# Mutating a nanobody against a Eubacteriales histidine kinase

The target is a histidine kinase from Eubacteriales, and the sequence here may be just one domain of it. The site combines a helical face with neighboring strands and loops, mixing hydrophobic and charged side chains. The binder is a 121-residue nanobody.

Target sequence: MPGTKKVKELMVPVSEYPVVYNTDTLKDAIKILKNHIDENKGHRSVIVLKREGTEEKIAGLLTVGDILNAIKVKTMCKDDDGDFTMSWSRFYHVGSLCNIITKVGEAISPLVTEFVQSEQDVSDAIRILMTNDINILPVFEGGKLVGIIRAIDILDYIGDLL

Starting nanobody: QVQLVESGGGLVQAGGSLRLSCAASGFTFSKYQFHWYRQAPGKEREWVAAITSKDGEQHYADSVKGRFTISRDNAKNTVYLQMNSLKPEDTAVYYCNVMIFSRMLEFDNYWGQGTQVTVSA

Predicted starting complex, target first:
Amino acid sequence: MPGTKKVKELMVPVSEYPVVYNTDTLKDAIKILKNHIDENKGHRSVIVLKREGTEEKIAGLLTVGDILNAIKVKTMCKDDDGDFTMSWSRFYHVGSLCNIITKVGEAISPLVTEFVQSEQDVSDAIRILMTNDINILPVFEGGKLVGIIRAIDILDYIGDLL
Amino acid sequence: QVQLVESGGGLVQAGGSLRLSCAASGFTFSKYQFHWYRQAPGKEREWVAAITSKDGEQHYADSVKGRFTISRDNAKNTVYLQMNSLKPEDTAVYYCNVMIFSRMLEFDNYWGQGTQVTVSA
Repeated sequence: MPGTKKVKELMVPVSEYPVVYNTDTLKDAIKILKNHIDENKGHRSVIVLKREGTEEKIAGLLTVGDILNAIKVKTMCKDDDGDFTMSWSRFYHVGSLCNIITKVGEAISPLVTEFVQSEQDVSDAIRILMTNDINILPVFEGGKLVGIIRAIDILDYIGDLL
Repeated sequence: QVQLVESGGGLVQAGGSLRLSCAASGFTFSKYQFHWYRQAPGKEREWVAAITSKDGEQHYADSVKGRFTISRDNAKNTVYLQMNSLKPEDTAVYYCNVMIFSRMLEFDNYWGQGTQVTVSA
């Protein structure tokens, strides 16, 4: 039963994600994510860290959609002939300066206001995802971020049961 | 300045009930999910219950399901934990917890000072 499966059993642990800092550039993040995907690790997101004094805190998650959206915005600020958002041939030539200077911290998606505990049932996560019309939730244990559970992870699990 | 203040702990006999309160201030209370945790002496802090910001959905650890009820009063900026059918195993310091997203890109984890719950056999 999905109601007895725990979130920690389906989440992707934070240790499996590549890491960047909020002060890194989108160019840095793209290179790191591409290398991670090329190593067949399967995750299409990067965990973003922020340094506070001598400690590191998690500042967010940077998805492929976040990166593309940030590139689109910067390309439009440099576009001489109109909206140059998803044309790959124009993207490289028009947006190269904007892409280089854009910081990861400026591209991170809006606030995540809901999350789950590692010991919660997967059914709890499903309800939160559906109620909030979102596809990913951070997973906490003892006040620390330990993983990410995604709608696709839950769907993959459901598919295995069919 | 974010503050969480728990109250309502005490000594109770097994089978009894207690209601904990967590008064919150310094942020927009209604936007955030709240949690209760507990920590028994010599043990790791363990999650007990959660209440979401949207729709106020309630979630519980297996060890307390059916006995504990988490609730929130957005008008009073207060989270409650109604604890019924208490067992000696429930003896712990209970902590209120919120994660607040400060500026656009970071969140901070806030804890209250805790309130002691002692359940005698």

None of these binders has been made or tested; all structures and binding effects are computed. Numbering runs sequentially along each chain, without an antibody scheme.

At the start, the nanobody's CDR1 residues Q33 and H35 meet the target loop carrying E114, F115 and Q117. CDR2 lies against the target helix around R127 and T131, while CDR3 reaches target K50, L111 and F140. Each mutant is built on the running best and compared with it. Mutations are always in the binder, and target residues are labeled as such.

## R103G

The R103G variant is predicted to bind the target better than the starting design. This CDR3 arginine only grazes target L111, as does the glycine, and binder F101 loses its packing on that leucine.

The contacts don't explain the gain. Glycine may let the loop bend more comfortably, or it may help to shed a large charged group with no partner on the target. R103G is carried forward.

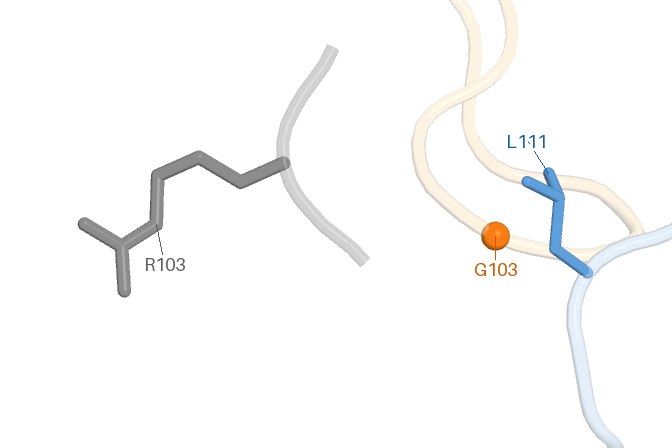
R103G beside target L111, with the old binder laid onto the new pose, the old side chain in gray, the new residue in orange and the target in blue. Here and below, any dashes link polar atoms that lie close in one sampled model; some don't hold up in repeat predictions, and the text doesn't count them.

## M99V

With M99V in place, the target is predicted to be engaged about as well as by the running best. The CDR3 methionine rests against target F115, F140 and G143. The shorter valine keeps both aromatic rings but no longer reaches the glycine. Meanwhile, binder F107 picks up target L145 and binder N109 settles against target G143. These changes may simply cancel, and M99 stays.

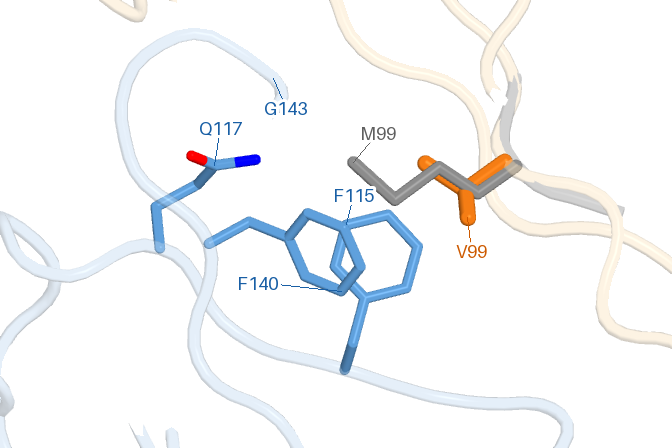
M99V with target F115, Q117, F140 and G143.

## M104I and F107Y

If M104I and F107Y were made, binding would probably be compromised. In the running best, binder M104 nestles against target L61, V112 and I136, and binder F107 lies on target F140.

This double CDR3 mutant has no reliable modelled pose, so there are no new contacts to read. Isoleucine branches close to the backbone and may fit poorly where flexible methionine lies, but this pair alone can't assign blame. It is dropped.

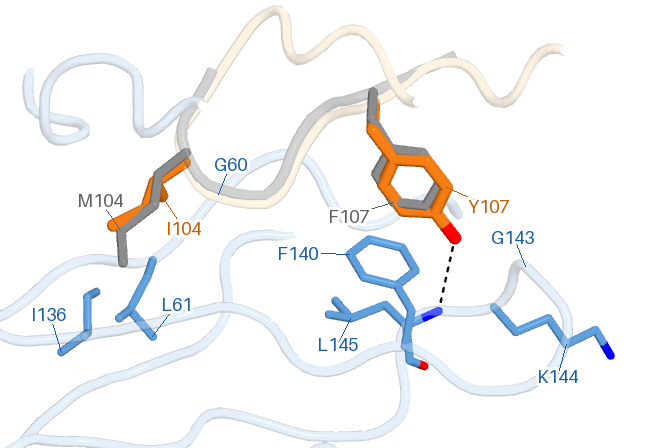
M104I and F107Y among target residues including L61, I136, F140 and G143.

## M104G and F107Y

In the M104G/F107Y variant, the modelled bond with the target is stronger than in the running best. Glycine gives up methionine's hydrophobic contacts and only brushes target A59, I108, S109 and L111. Binder L105 leaves target L61, but both it and binder E106 gain backbone-to-backbone hydrogen bonds with target A59. The tyrosine stays on target F140 and adds a hydrogen bond to the backbone of target G143.

Since the previous mutant also has Y107, glycine is favored over isoleucine at 104 in this setting, perhaps because it lets CDR3 lie along the target strand. The tyrosine's own contribution isn't isolated. Both mutations are kept.

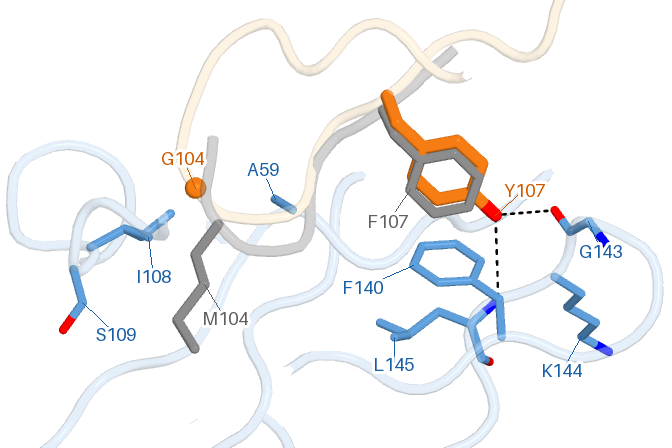
M104G and F107Y with target A59, I108, S109, F140 and G143.

## N109S

In the N109S variant, predicted recognition of the target is about equal to that of the running best. The CDR3 asparagine hydrogen-bonds to the backbone of target G143, which serine scarcely reaches, while binder Y107 gains packing on target L145. That hydrogen bond may be worth little, or the new packing may offset its loss. N109 is retained.

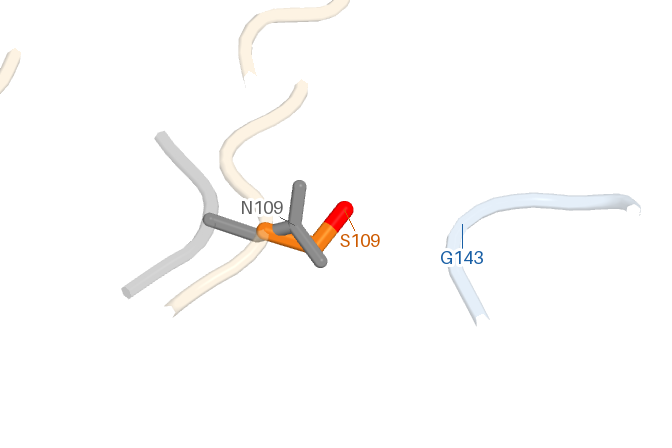
N109S next to target G143.

## E57M and L105N

The E57M/L105N variant is predicted to bind the target far worse. Binder E57, in CDR2, forms a salt bridge with target R127. Binder L105, in CDR3, sits in a largely hydrophobic patch made of target I58, G60, L111, P138 and L145.

The mutant can't be placed with confidence. Methionine removes the charge and asparagine offers a polar amide to a greasy surface, so either could be costly. Neither is kept.

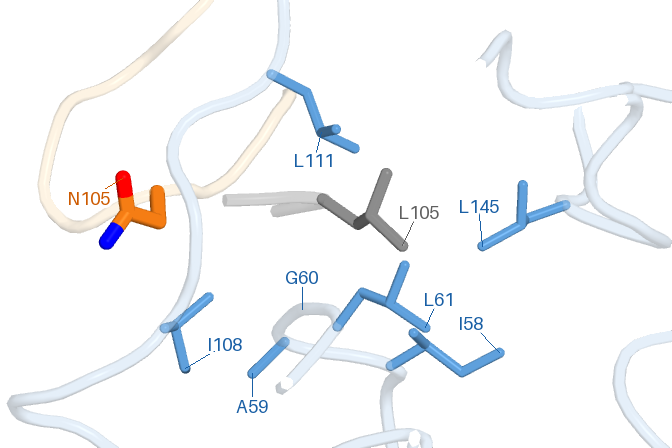
L105N laid onto the earlier design's pose, near target I58, A59, G60, L111 and L145.

## D55G and E106D

With D55G and E106D in place, the target is expected to be engaged worse than by the running best. Binder D55, in CDR2, only skims target T131, and glycine makes no lasting contact. In CDR3, aspartate preserves E106's salt bridge to target K50 and its backbone bond to target A59, with side-chain packing shifting from the alanine to the lysine. The like charge of target E52 stays close.

Binder K54 also loses its backbone hydrogen bond to target E114. A loosened CDR2 could be responsible, as could the shorter acid in CDR3. The pair is discarded.

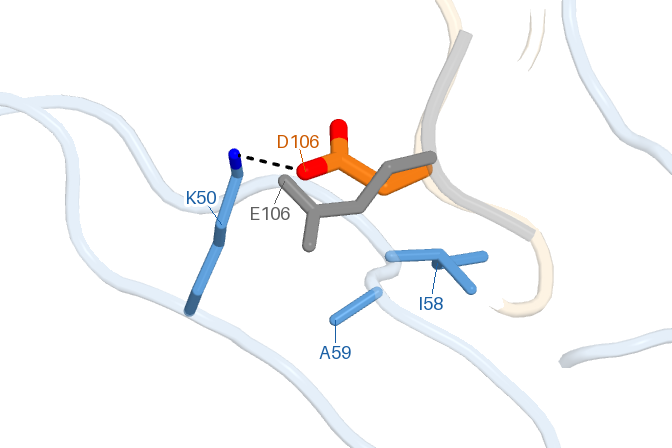
E106D with target K50, I58 and A59.

## E57I and L105Q

If E57I and L105Q were made, binding would probably be severely compromised. Isoleucine cannot replace the salt bridge to target R127. Glutamine is longer than asparagine, but it is still a polar substitute for a leucine lying against target I58, L111 and L145. No dependable pose emerges, so both explanations are inferences, and the running best is unchanged.

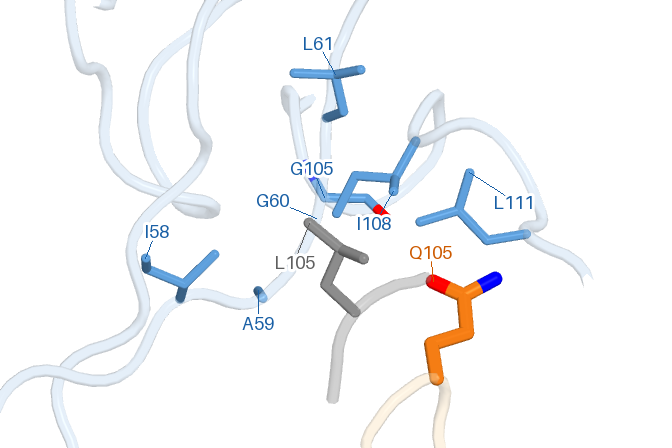
L105Q laid onto the earlier design's pose, near target I58, A59, L61 and L111.

## Q58V and Y107I

In the Q58V/Y107I variant, the computed bond with the target is far weaker than in the running best. Binder Q58, in CDR2, has no stable target contact, and valine just grazes target R127. Isoleucine at 107 still touches target F140 but lacks tyrosine's hydrogen bond to target G143. Binder F101 also comes off target F140, and binder E106 loses its backbone bond to target A59.

The losses cluster in CDR3, suggesting that the aromatic ring helps organize the loop, although Q58V can't be cleared. Both are dropped.

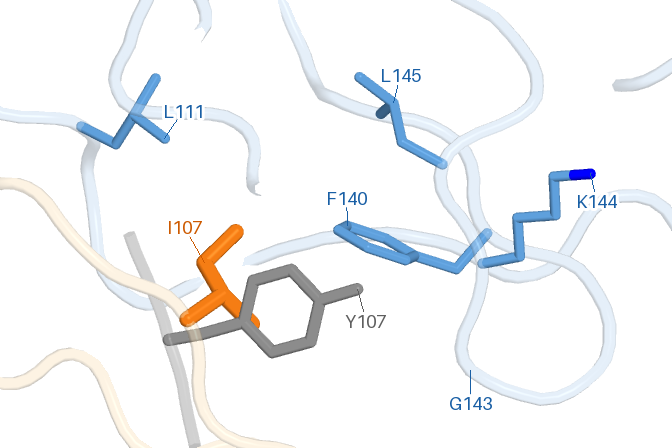
Y107I with target L111, F140, G143 and L145.

## M99W

In the M99W variant, predicted recognition of the target is far poorer than in the running best. Methionine fits against target F115, F140 and G143, whereas the tryptophan mutant finds no convincing pose. Aromatic neighbors might seem to invite another ring, but a rigid indole is probably too big here, which fits the tolerance for the smaller valine. M99 stays.

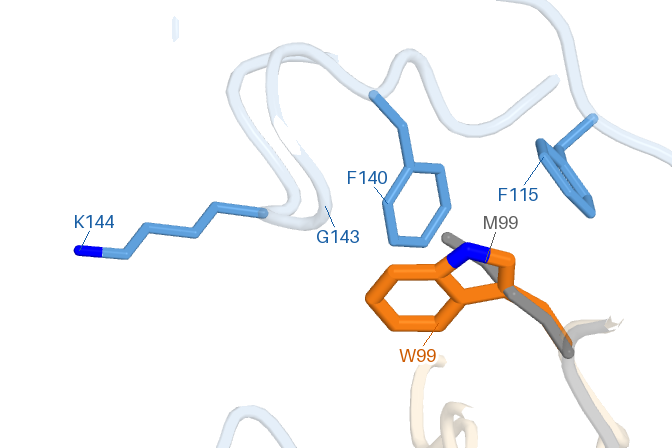
M99W with target F115, F140, G143 and K144.

## L105I and E106L

The L105I/E106L variant is predicted to bind the target far worse. Both original residues hydrogen-bond through their backbones to target A59, with leucine filling the hydrophobic patch and glutamate pairing with target K50.

The mutant's placement is uncertain. Losing the salt bridge may hurt, and isoleucine's different branching may spoil the fit even though it is hydrophobic. Neither mutation goes forward.

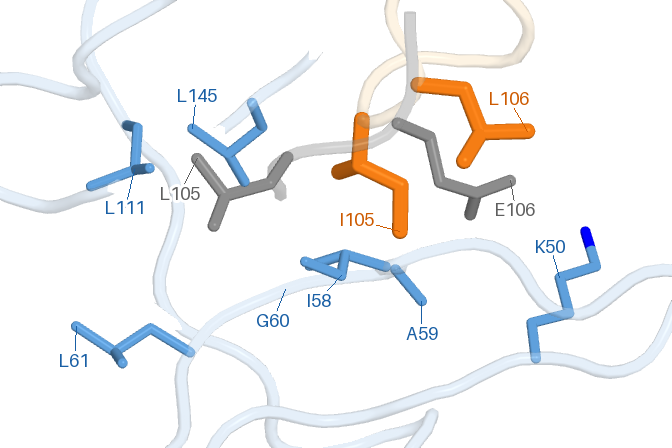
L105I and E106L laid onto the earlier design's pose, near target K50, I58, A59, L111 and L145.

## S53I and S102R

With S53I and S102R in place, the target is predicted to be engaged better than by the running best. Binder S53, in CDR2, hydrogen-bonds to target E114 through both side chain and backbone. Isoleucine keeps the backbone bond and trades the other for packing against target T113 and E114. In CDR3, neither serine nor arginine at 102 holds a steady target contact, and binder E106 loses its backbone bond to target A59.

The added packing is the most visible explanation, since even polar residues offer carbon surface to lean on. An indirect effect of arginine remains possible, and both mutations join the running best.

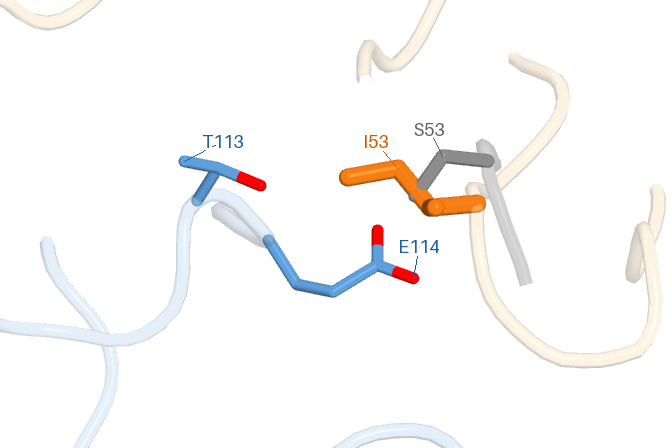
S53I with target T113 and E114.

## K54L and L105V

If K54L and L105V were made, binding would probably suffer badly. Binder K54 lies on target T131 and hydrogen-bonds to its backbone, while its own backbone bonds to target E114. A leucine side chain cannot donate a hydrogen bond. At 105, valine may be too short to span target I58, G60, P138 and L145. There is no trustworthy pose to check either idea against, and the pair is rejected.

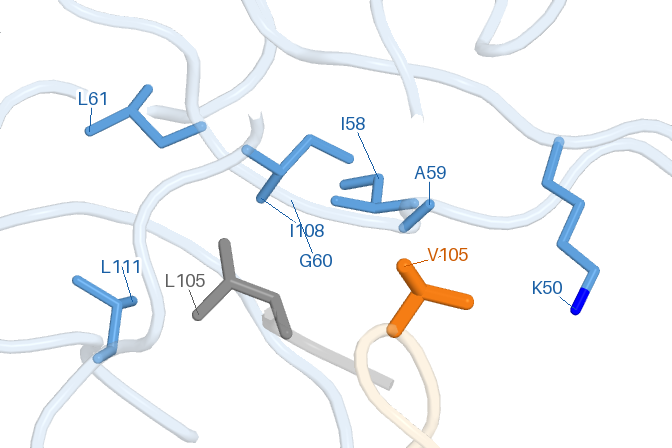
L105V laid onto the earlier design's pose, near target I58, A59, G60 and L111.

## Q33H and G104R

In the Q33H/G104R variant, the modelled bond with the target is much weaker than in the running best. Histidine keeps Q33's hydrogen bond to target E114 and its packing on target F115, but loses the bond to that phenylalanine's backbone. Arginine, replacing a glycine with only glancing contacts, forms a salt bridge with target D66, hydrogen-bonds to target S109 and leans on target V112.

Elsewhere, binder Y37, W47 and H59 gain packing, but binder T52 leaves target I128, and binder I53 loses target T113 and its backbone bond to target E114. The arginine's attractive contacts may come with a shift that unseats CDR2, though either mutation could cause it. Neither is kept.

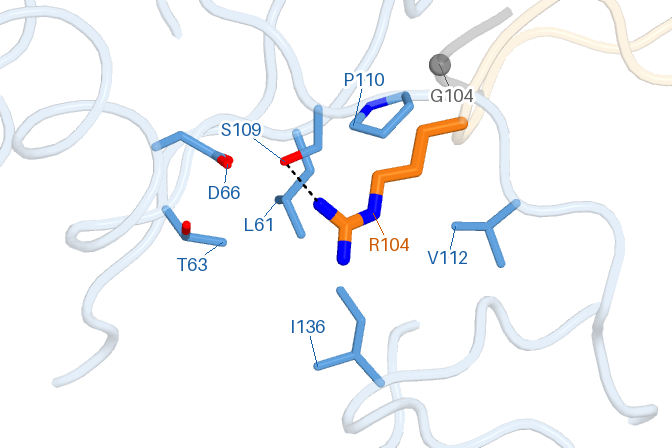
G104R with target residues including D66, S109 and V112.

## M99V on the updated background

In this M99V variant, predicted recognition of the target is improved over the running best. As before, valine holds target F115 and F140 and releases target G143, which binder N109 now rests against. Binder Y107 gains packing on target L145 and gives up its hydrogen bond to target G143.

These shifts resemble those of the earlier, neutral M99V, so they don't fully explain the difference. The binder has since acquired M104G, F107Y, S53I and S102R, and the altered loop may suit a compact residue better. M99V is now carried forward.

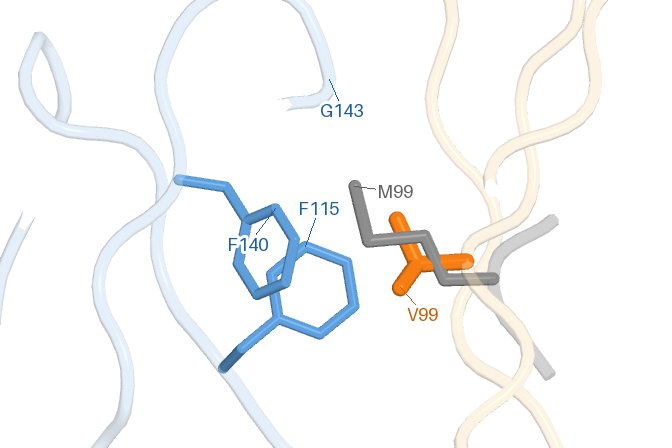
M99V with target F115, F140 and G143.

## G103Y

The G103Y variant is predicted to bind the target about as well as the running best. Glycine merely brushes target A59, while tyrosine lies against target I108 and P110 and hydrogen-bonds to the former's backbone. Binder F101 and L105 both gain target V112, but lose target T113 and L111 respectively. Binder W111 also picks up target G142. This looks like an even exchange of contacts, and G103 stays.

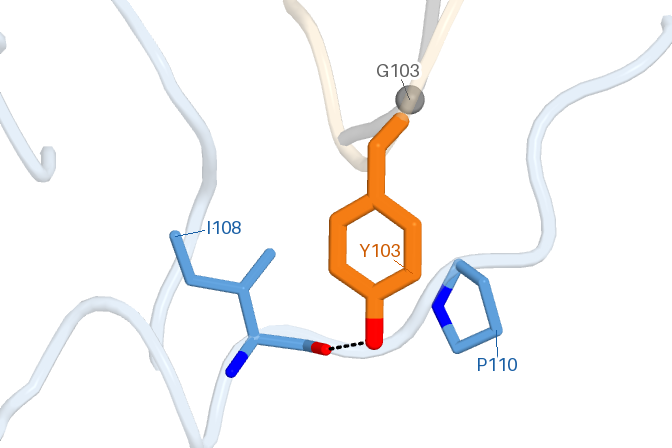
G103Y with target I108 and P110.

## Y107W

With Y107W in place, the target is expected to be engaged far worse than by the running best. Tyrosine now sits against target F140 and L145 and hydrogen-bonds to the leucine's backbone. Tryptophan is larger and lacks the hydroxyl, so it probably can't reproduce that fit, although no reliable pose is available to show this. Y107 is retained.

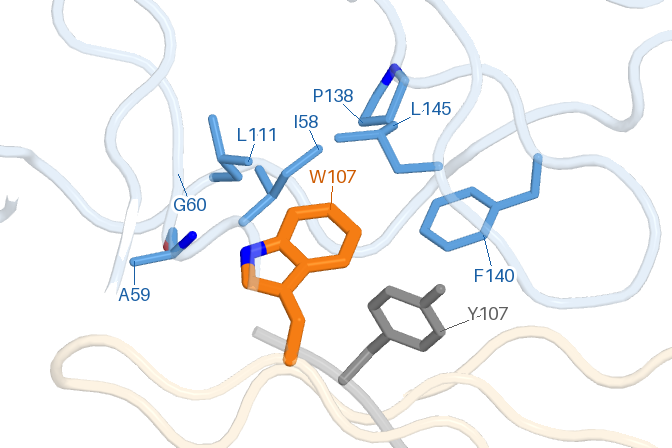
Y107W among target I58, L111, P138, F140 and L145.

## The best design

The overall best carries S53I, M99V, S102R, R103G, M104G and F107Y. It is predicted to bind far better than the starting nanobody, with moderate confidence in the modelled interface.

Final sequence: QVQLVESGGGLVQAGGSLRLSCAASGFTFSKYQFHWYRQAPGKEREWVAAITIKDGEQHYADSVKGRFTISRDNAKNTVYLQMNSLKPEDTAVYYCNVVIFRGGLEYDNYWGQGTQVTVSA

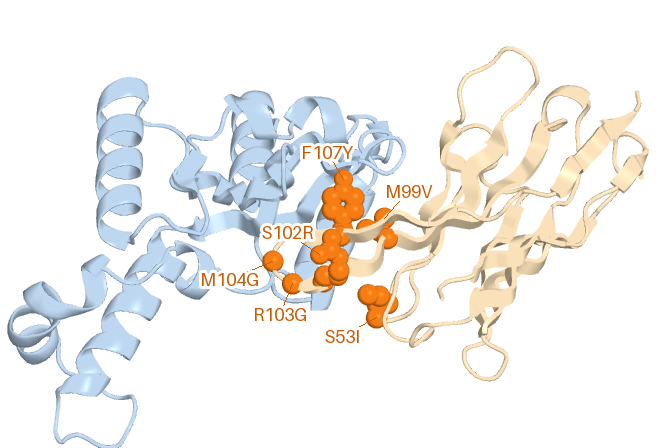
The whole final complex, with the target in pale blue, the binder in pale orange and the side chains that differ from the start as orange spheres.

## What this target wants from a binder

The predictions favor a CDR3 whose hydrophobic side chains are closely matched in size to the surface: compact valine at 99 against target F115 and F140, leucine at 105 in the patch around target I58 and P138, and tyrosine at 107 against target F140 and L145. Tryptophan is strongly disfavored at both 99 and 107. Every replacement of L105 fares far worse, though each comes with a second mutation. Glycine suits 103 and 104, perhaps by letting the backbone approach target A59, and 103 also tolerates tyrosine.

Around that core, the favored design keeps a polar network. Binder Q33, H35 and Y37 hydrogen-bond to the target loop from E114 to Q117, with binder I53 adding hydrophobic packing alongside. Binder K54 and E57 meet the target helix at T131 and R127, and binder E106 pairs with target K50. Double mutants that strip these charges are all disfavored, so the cautious choice is to keep them. The predictions also argue against adding CDR3 contacts when the price is CDR2's hold on the target.